The target was the copper chaperone PCu(A)C from Gammaproteobacteria.

Target sequence: MKLKQMRLLLLSVVFFLSSCSNSNDSQIMITDINIIQPLPGKSISAGYFTLTNNTESLIEITKITSPDFESIQIHDSVLDEGIVKMQRIDSLQIKAKSRLVLENGGKHLMLIDKKNSSEMISLNFYEEEKLLISLKTNLTLRSK

Starting minibinder sequence: MSKVVEELKELLKKNAKAEKGDDGEFEFEFSDELQKKLKKLNKKELKEFWQLFEQMMFDFMNQ

Predicted structure:
């Protein structure tokens, strides 16, 4: 085998490895997002959504940020025998090939102290330092 | 917001017992009256109540 033919074979192998990496980026999704406007005279929004993890690995959302809010916290509500326990939690964990639903009376976001009057908001979801999802949504108005 | 949920908002303000934990935990005991009224809510009304309750309690926890 000539030296030039060995170089072509090595390039072919590298090309195969590169093409395997592109299928995982679209497998983490947020759907049914609903960020509720604050109560009259208040500045706190509640947030709900479905997170779908179609990857082969556990996903841990450790930080959620927005330029539109001073801070965003992850909370959990648990009702047991007439007692509601509400607590801040450090992360959202979504098992491989699983779905996590943030819903009323369960896990949810508290979006704290909106910085502007815009109804359009941006949200950024992180695993440690890695940005996983960036999205924009409108505040949901309370229905009459 | 549903009229019945508006009435529950006032009941929550008057009859709610709340205890703050040292670590930012919060326990809220629903009175028997509140629990009975919650069981009569339809799905839409219950969703509205939980949204209201979670936002009100977070405001309380931040004071």
């Amino acid at each position: 085998m000539k030296l030039k033919q060995m170089r072509l074979l090595l390039l072919s192998v590298v090309f195969f490895l590169s093409s395997c990496s592109n299928s995982n980026d679209s497998q983490i999704m947020i759907t049914d997002i609903n960020i509720i406007q604050p109560l009259p005279g208040k500045s706190i929004s509640a947030g709900y959504f479905t997170l779908t993890n179609n990857t082969e690995s556990l996903i841990e959302i450790t930080k959620i940020t927005s330029p539109d809010f001073e801070s965003i916290q992850i909370h959990d509500s648990v009702l047991d025998e007439g007692i509601v326990k509400m607590q801040r939690i450090d992360s959202l964990q979504i098992k491989a090939k699983s779905r996590l639903v943030l819903e009323n009376g369960g896990k949810h976001l508290m979006l704290i102290d909106k910085k502007n009057s815009s109804e359009m908001i941006s949200l950024n979801f992180y695993e440690e330092e890695k940005l996983l999802i960036s999205l924009k949504t409108n505040l949901t108005l309370r229905s009459k | 917001m549903s009229k019945v949920v508006e009435e529950l908002k006032e009941l929550l303000k008057k009859n709610a017992k709340a205890e703050k934990g040292d670590d930012g935990e919060f326990e809220f005991e629903f009175s028997d009256e509140l629990q009975k009224k919650l069981k009569k809510l339809n799905k839409k009304e219950l969703k509205e109540f939980w949204q209201l309750f979670e936002q009100m309690m977070f405001d309380f926890m931040n004071q």

All structures and binding effects described here were predicted by computation, and none was measured.

The first design, Q51N+N62Y, left predicted affinity about the same. In the binder's third helix, Gln51 had rested against target Ile36 and Tyr48, whereas the shorter Asn51 hydrogen-bonded to target Asn104. Binder Asn62 had lacked a steady partner, and Tyr62 reached target Gln73 and Ile112. Binder Phe53 and Gln55 lost contacts, however, so gains and losses may have cancelled. The starting sequence remained the template, meaning the best design so far, on which the next was built and against which it was judged.

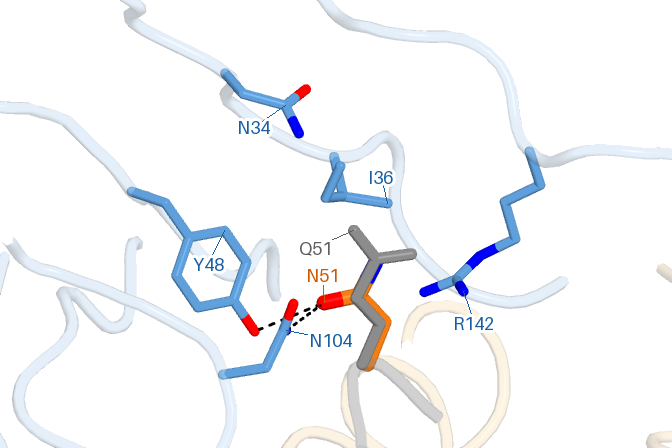
Q51N near target Ile36, Tyr48 and Asn104, with the old side chain in gray, the new one in orange and target residues in blue. These views use one predicted model apiece and draw its polar contacts as dashes; a bond that most other predictions lack is treated as absent in the text.

E25I+E54K also made no appreciable difference to predicted affinity. On the binder's second strand, Ile25 kept the glutamate's contact with target Gln87 and added target Lys85. In the helix, binder Lys54 preserved the hydrogen bond to target Tyr48 but exchanged target Met86 and Gly105 for Met110 and Asn104. Both side chains are long and polar, which may explain why the charge reversal was tolerated here. Neither mutation was kept.

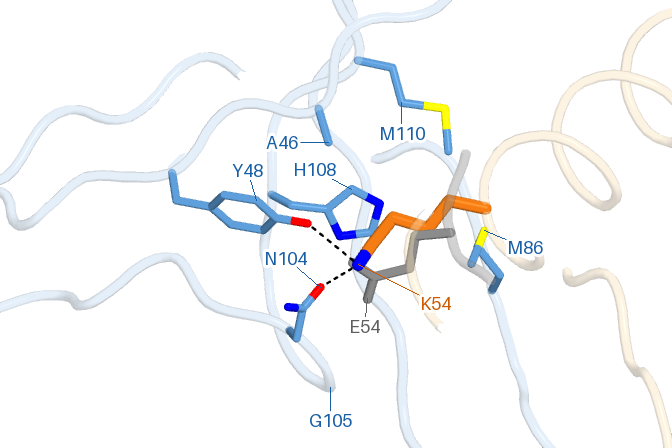
E54K among target Tyr48, Met86, Asn104, Gly105, His108 and Met110.

With Q35L+L52E, predicted affinity held level, and the template stood. Leu35, in the binder's second helix, settled against target Gly82, which the glutamine had only grazed. Binder position 52 gave up hydrophobic contact with target Leu39 for a salt bridge to target Arg142, apparently an even trade.

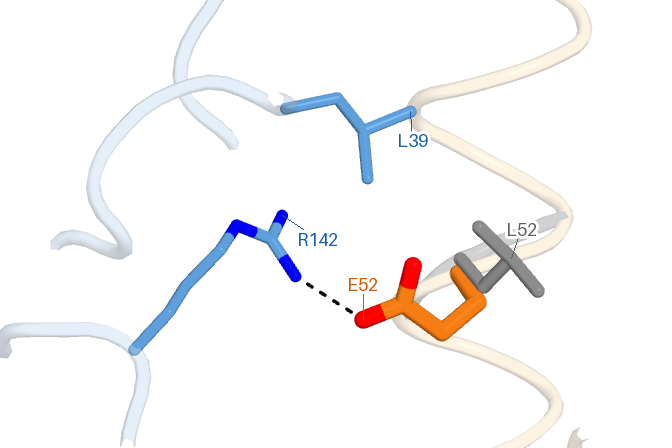
L52E with target Leu39 and Arg142.

Predicted affinity increased with E25I+Q51T, which became the template. Binder Thr51 retained the glutamine's packing against target Ile36 and Tyr48 while adding hydrogen bonds to target Tyr48 and Asn104. Binder Ile25 again lay against target Lys85 as well as Gln87. Threonine offers both a methyl and a hydroxyl group, a plausible match for this mixed surface, but neither mutation was tested alone.

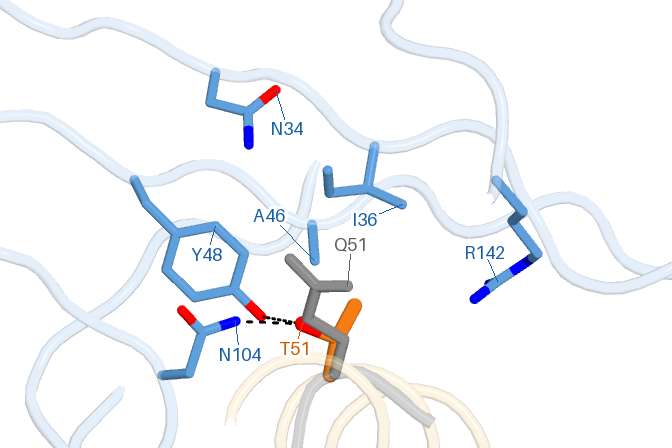
Q51T beside target Ile36, Tyr48 and Asn104.

F28V+Q55E left predicted affinity essentially unchanged and was set aside. Binder Val28 kept the phenylalanine's backbone hydrogen bond to target Val84, a bond that needs no particular side chain. Binder Gln55 had bonded to target Arg142 and the backbone of target Gln37 and Ile44, and had touched target Leu39 and Ala46. Glu55 replaced all this with a salt bridge to Arg142, which perhaps made up the difference.

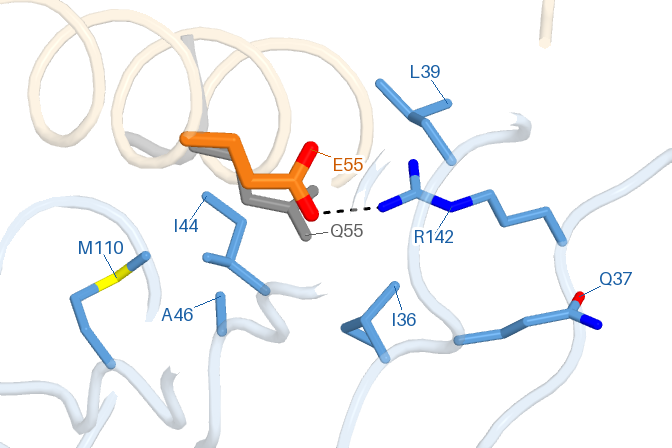
Q55E with target Gln37, Leu39, Ile44, Ala46 and Arg142.

I25G+W50M sharply decreased predicted affinity. Trp50, in the binder's third helix, had spanned target Leu79, Val84, Asn104 and Gly105, of which Met50 reached only Gly105. Binder Gly25, having no side chain, lost the packing against target Lys85 and Gln87. Stripping contact surface from two places probably caused the drop, though the share of each was unknown. The template was retained.

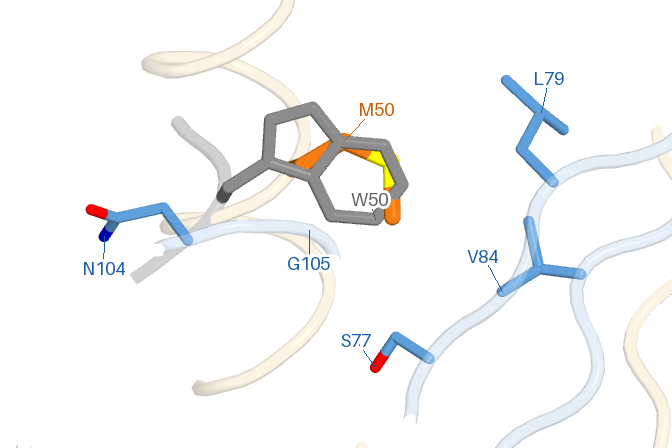
W50M near target Leu79, Val84, Asn104 and Gly105.

E27R+T51V increased predicted affinity, and both mutations were carried forward. Binder Val51 still lay against target Ile36 and Tyr48, without the threonine's hydrogen bonds, suggesting that a small branched shape mattered more than the hydroxyl. On the binder strand, Glu27 had touched target Ile83 and Lys85, while Arg27 kept Ile83 and brought its positive charge close to that lysine. Like charges normally repel, so the contacts did not readily explain the gain.

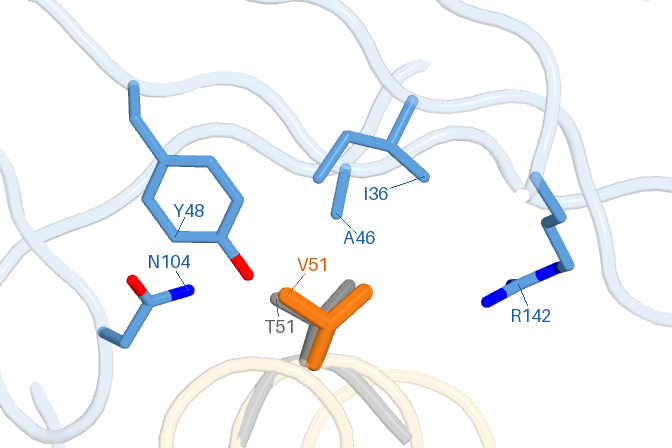
T51V beside target Ile36, Tyr48 and Asn104.

A large decrease in predicted affinity followed G24N+R27E, which was discarded. Binder Asn24, like the glycine before it, only skimmed the target. Binder Glu27 leaned on target Lys85, where the arginine had leaned on Ile83, and binder Ile25 lost its own contact with Lys85. Disturbed packing along the strand may have outweighed any relief of charge repulsion.

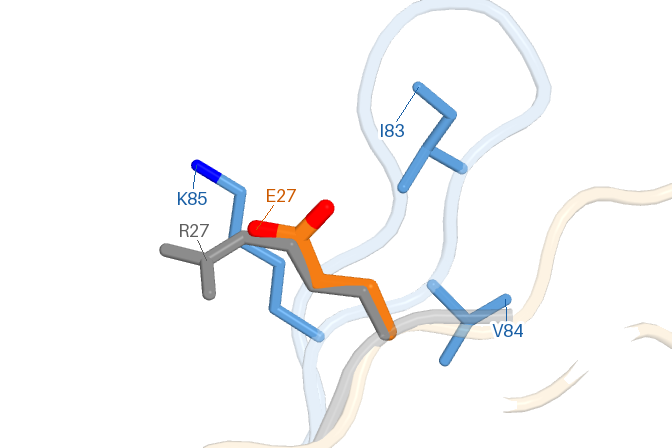
R27E alongside target Ile83, Val84 and Lys85.

M1R+F30I decreased predicted affinity, so the template stayed. At the binder's amino terminus, Arg1 touched target Lys144 in place of the methionine's backbone bond to target Ser143. In the loop after the binder strand, Ile30 preserved the backbone bond to target Gly82 and the contact with Val84, but did not reach target Leu79 as Phe30 had. Neighbouring binder Glu29 also came away from target Ile83. The ring's greater reach may have been useful here.

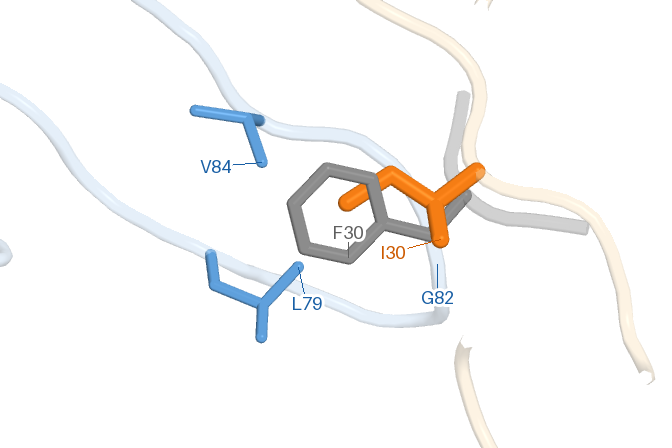
F30I with target Leu79, Gly82 and Val84.

Predicted affinity also decreased with I25R+F30L, and neither mutation was adopted. Binder Arg25 gained a hydrogen bond to target Gln87 but gave up the isoleucine's packing against target Lys85. Binder Leu30 sat against target Gly82 and Val84, and again target Leu79 and Ile83 lost their contacts with binder positions 30 and 29. Two aliphatic replacements had now produced the same losses, suggesting that hydrophobicity alone was not enough at position 30.

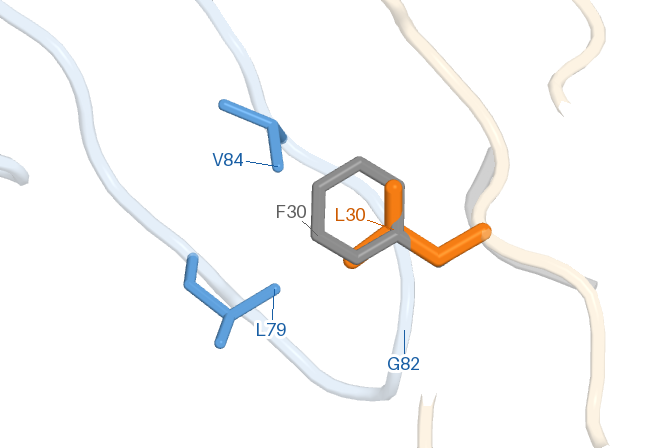
F30L near target Leu79, Gly82 and Val84.

The design carrying Q55N+F58N showed decreased predicted affinity and was dropped. One methylene shorter than glutamine, binder Asn55 no longer made the hydrogen bonds to target Gln37, Ile44 and Arg142. Further along the helix, binder Phe58 had covered target Ile44, Gln73, His75, Met110 and Ile112, whereas Asn58 met only His75 and Met110. A small amide was probably a poor partner for this partly hydrophobic patch.

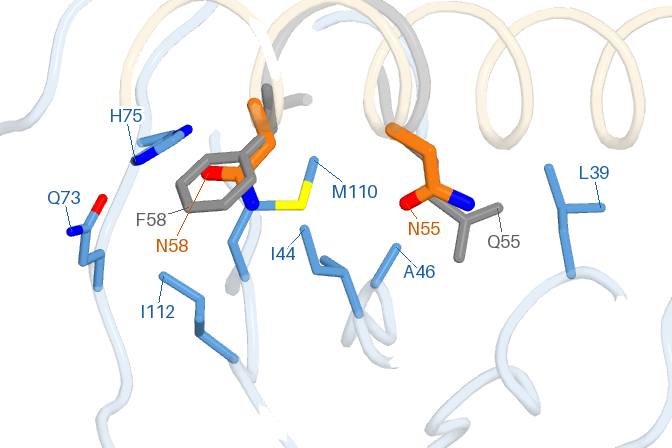
Q55N+F58N with target Leu39, Ile44, Ala46, Gln73, His75, Met110 and Ile112.

G24A+Q55N brought a steep decrease in predicted affinity, leaving the template in place. The binder shifted on the target, and its Asn55 merely brushed target Arg142 and Ser143, with none of the glutamine's hydrogen bonds. Binder Ala24 made as little contact as glycine had, while adjacent Ile25 lost target Lys85 and Gln87. Both designs that replaced Gly24 had weakened Ile25 packing, so glycine may have allowed a backbone shape that positioned its neighbour.

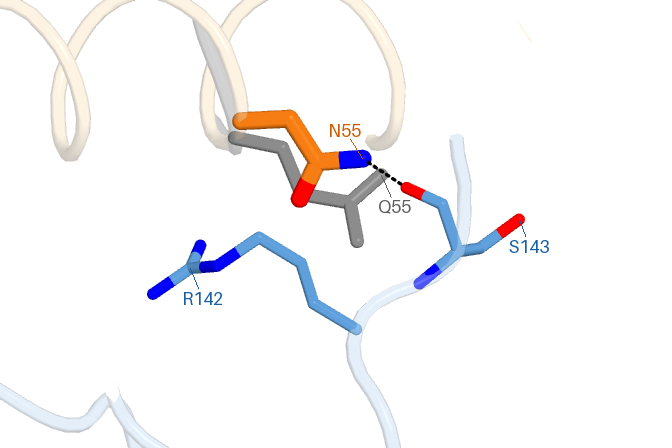
Q55N near target Arg142 and Ser143, with the old binder laid onto the new pose.

For E29D+F53H, predicted affinity decreased greatly, and the pair was rejected. On the binder strand, the shorter Asp29 scarcely reached target Ile83, against which Glu29 had rested. In the helix, binder Phe53 had touched target Val84 and Met86, but the more polar His53 held only Val84. Each mutation withdrew contact from a hydrophobic side chain, and either could have contributed.

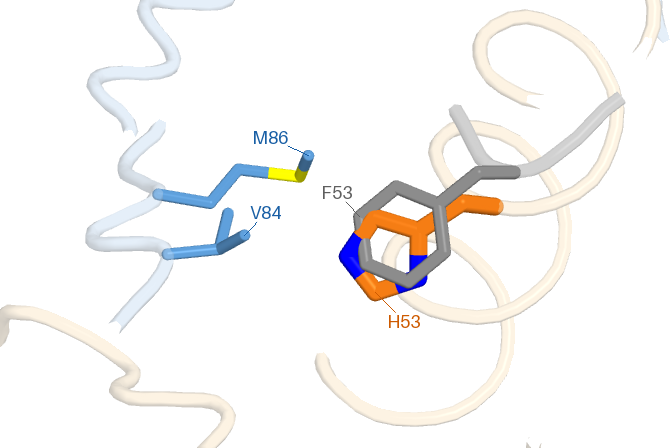
F53H beside target Val84 and Met86.

F26I+F58L increased predicted affinity and became the template. Binder Ile26 maintained the backbone hydrogen bond to target Met86. Binder Leu58 kept target Ile44 but left the rest of the phenylalanine's patch for target Ser45 and Ala46. The binder also repositioned: its Val51 moved from target Ile36 and Tyr48 to Asn104, its Glu54 gained a hydrogen bond to that asparagine, and its Gln35 met target Gly82. The benefit may have come from this new seating as much as from either side chain.

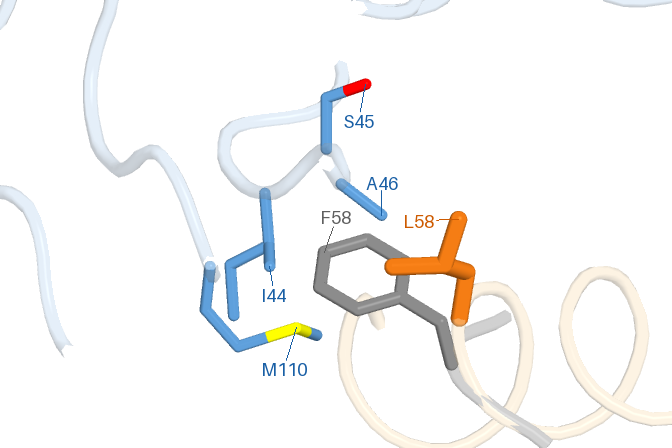
F58L with target Ile44, Ser45, Ala46 and Met110, the old binder superimposed on the new pose.

R27E+F28V decreased predicted affinity and was not kept. Binder Glu27 retained target Ile83 and formed a salt bridge with target Lys85, while binder Val28 preserved the backbone bond to target Val84. Yet binder Ile25 lost its packing against Lys85, as in the earlier R27E design. Because F28V had once been tolerated, in a different background, R27E was the likelier cause despite its attractive charge pair.

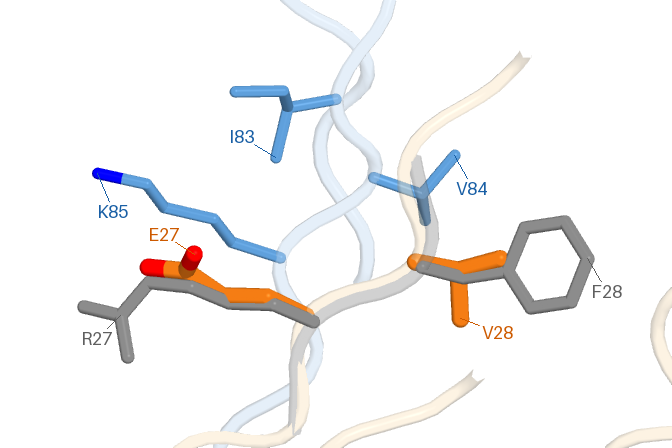
R27E+F28V alongside target Ile83, Val84 and Lys85.

With F30L+D59N, predicted affinity decreased by a wide margin, and the template was unchanged. Binder Leu30 once more missed target Leu79, which the phenylalanine had reached. In the binder's third helix, Asp59 had formed a salt bridge with target Arg142, whereas neutral Asn59 hardly met the target. Binder Gln55 also lost its packing against Arg142 and its bond to the backbone of target Ser143. Removing the charge probably loosened this end of the helix, adding to the cost at position 30.

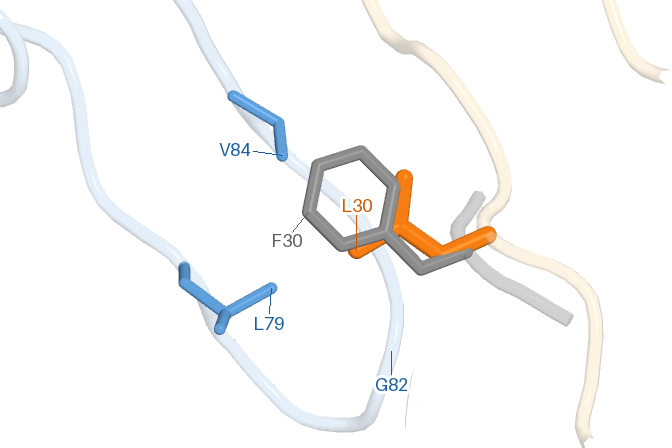
F30L among target Leu79, Gly82 and Val84.

The best design overall was the one produced by F26I+F58L. It differed from the start by E25I+F26I+E27R+Q51V+F58L, its predicted affinity was greatly increased, and its interface was modelled with confidence.

Final sequence: MSKVVEELKELLKKNAKAEKGDDGIIRFEFSDELQKKLKKLNKKELKEFWVLFEQMMLDFMNQ

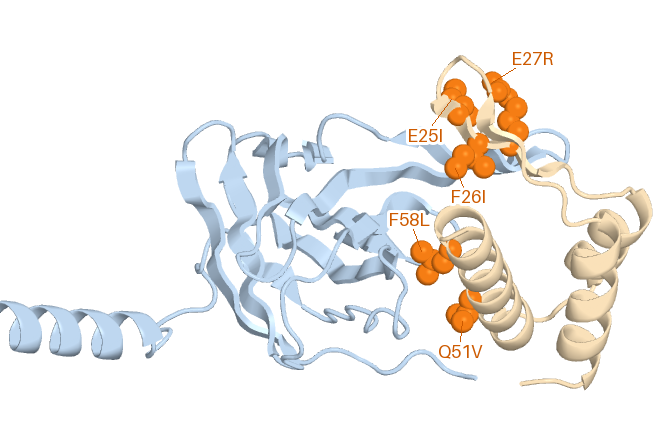
The whole final complex, with the target in pale blue, the binder in pale orange and side chains that differ from the start as orange spheres.

Taken together, the predictions favored a binder that paired a strand with the target and laid a helix beside it, although mutations always came in pairs and each preference was an inference. Binder positions 26, 28 and 30 supplied backbone hydrogen bonds to target Met86, Val84 and Gly82. Around these, the favored binder residues were glycine at 24, isoleucine at 25 against target Lys85 and Gln87, long side chains at 27 and 29 (arginine and glutamate) against target Ile83, and phenylalanine at 30 to reach target Leu79.

On the binder helix, the predictions favored aromatic Trp50 and Phe53 over target Val84, a small branched residue at 51, and a hydrophobic one at 58, where leucine joined binder Met61 against target Ile44. Polar contacts came from binder Glu54, facing target Tyr48 and Asn104, and from binder Gln55 and the negatively charged Asp59, near target Arg142. Predicted affinity decreased in designs that gave the binder smaller side chains at 29, 30, 50 or 53, asparagine at 55, 58 or 59, or a replacement for Gly24 or Ile25. It also decreased when glutamate returned to position 27, even where it made a salt bridge.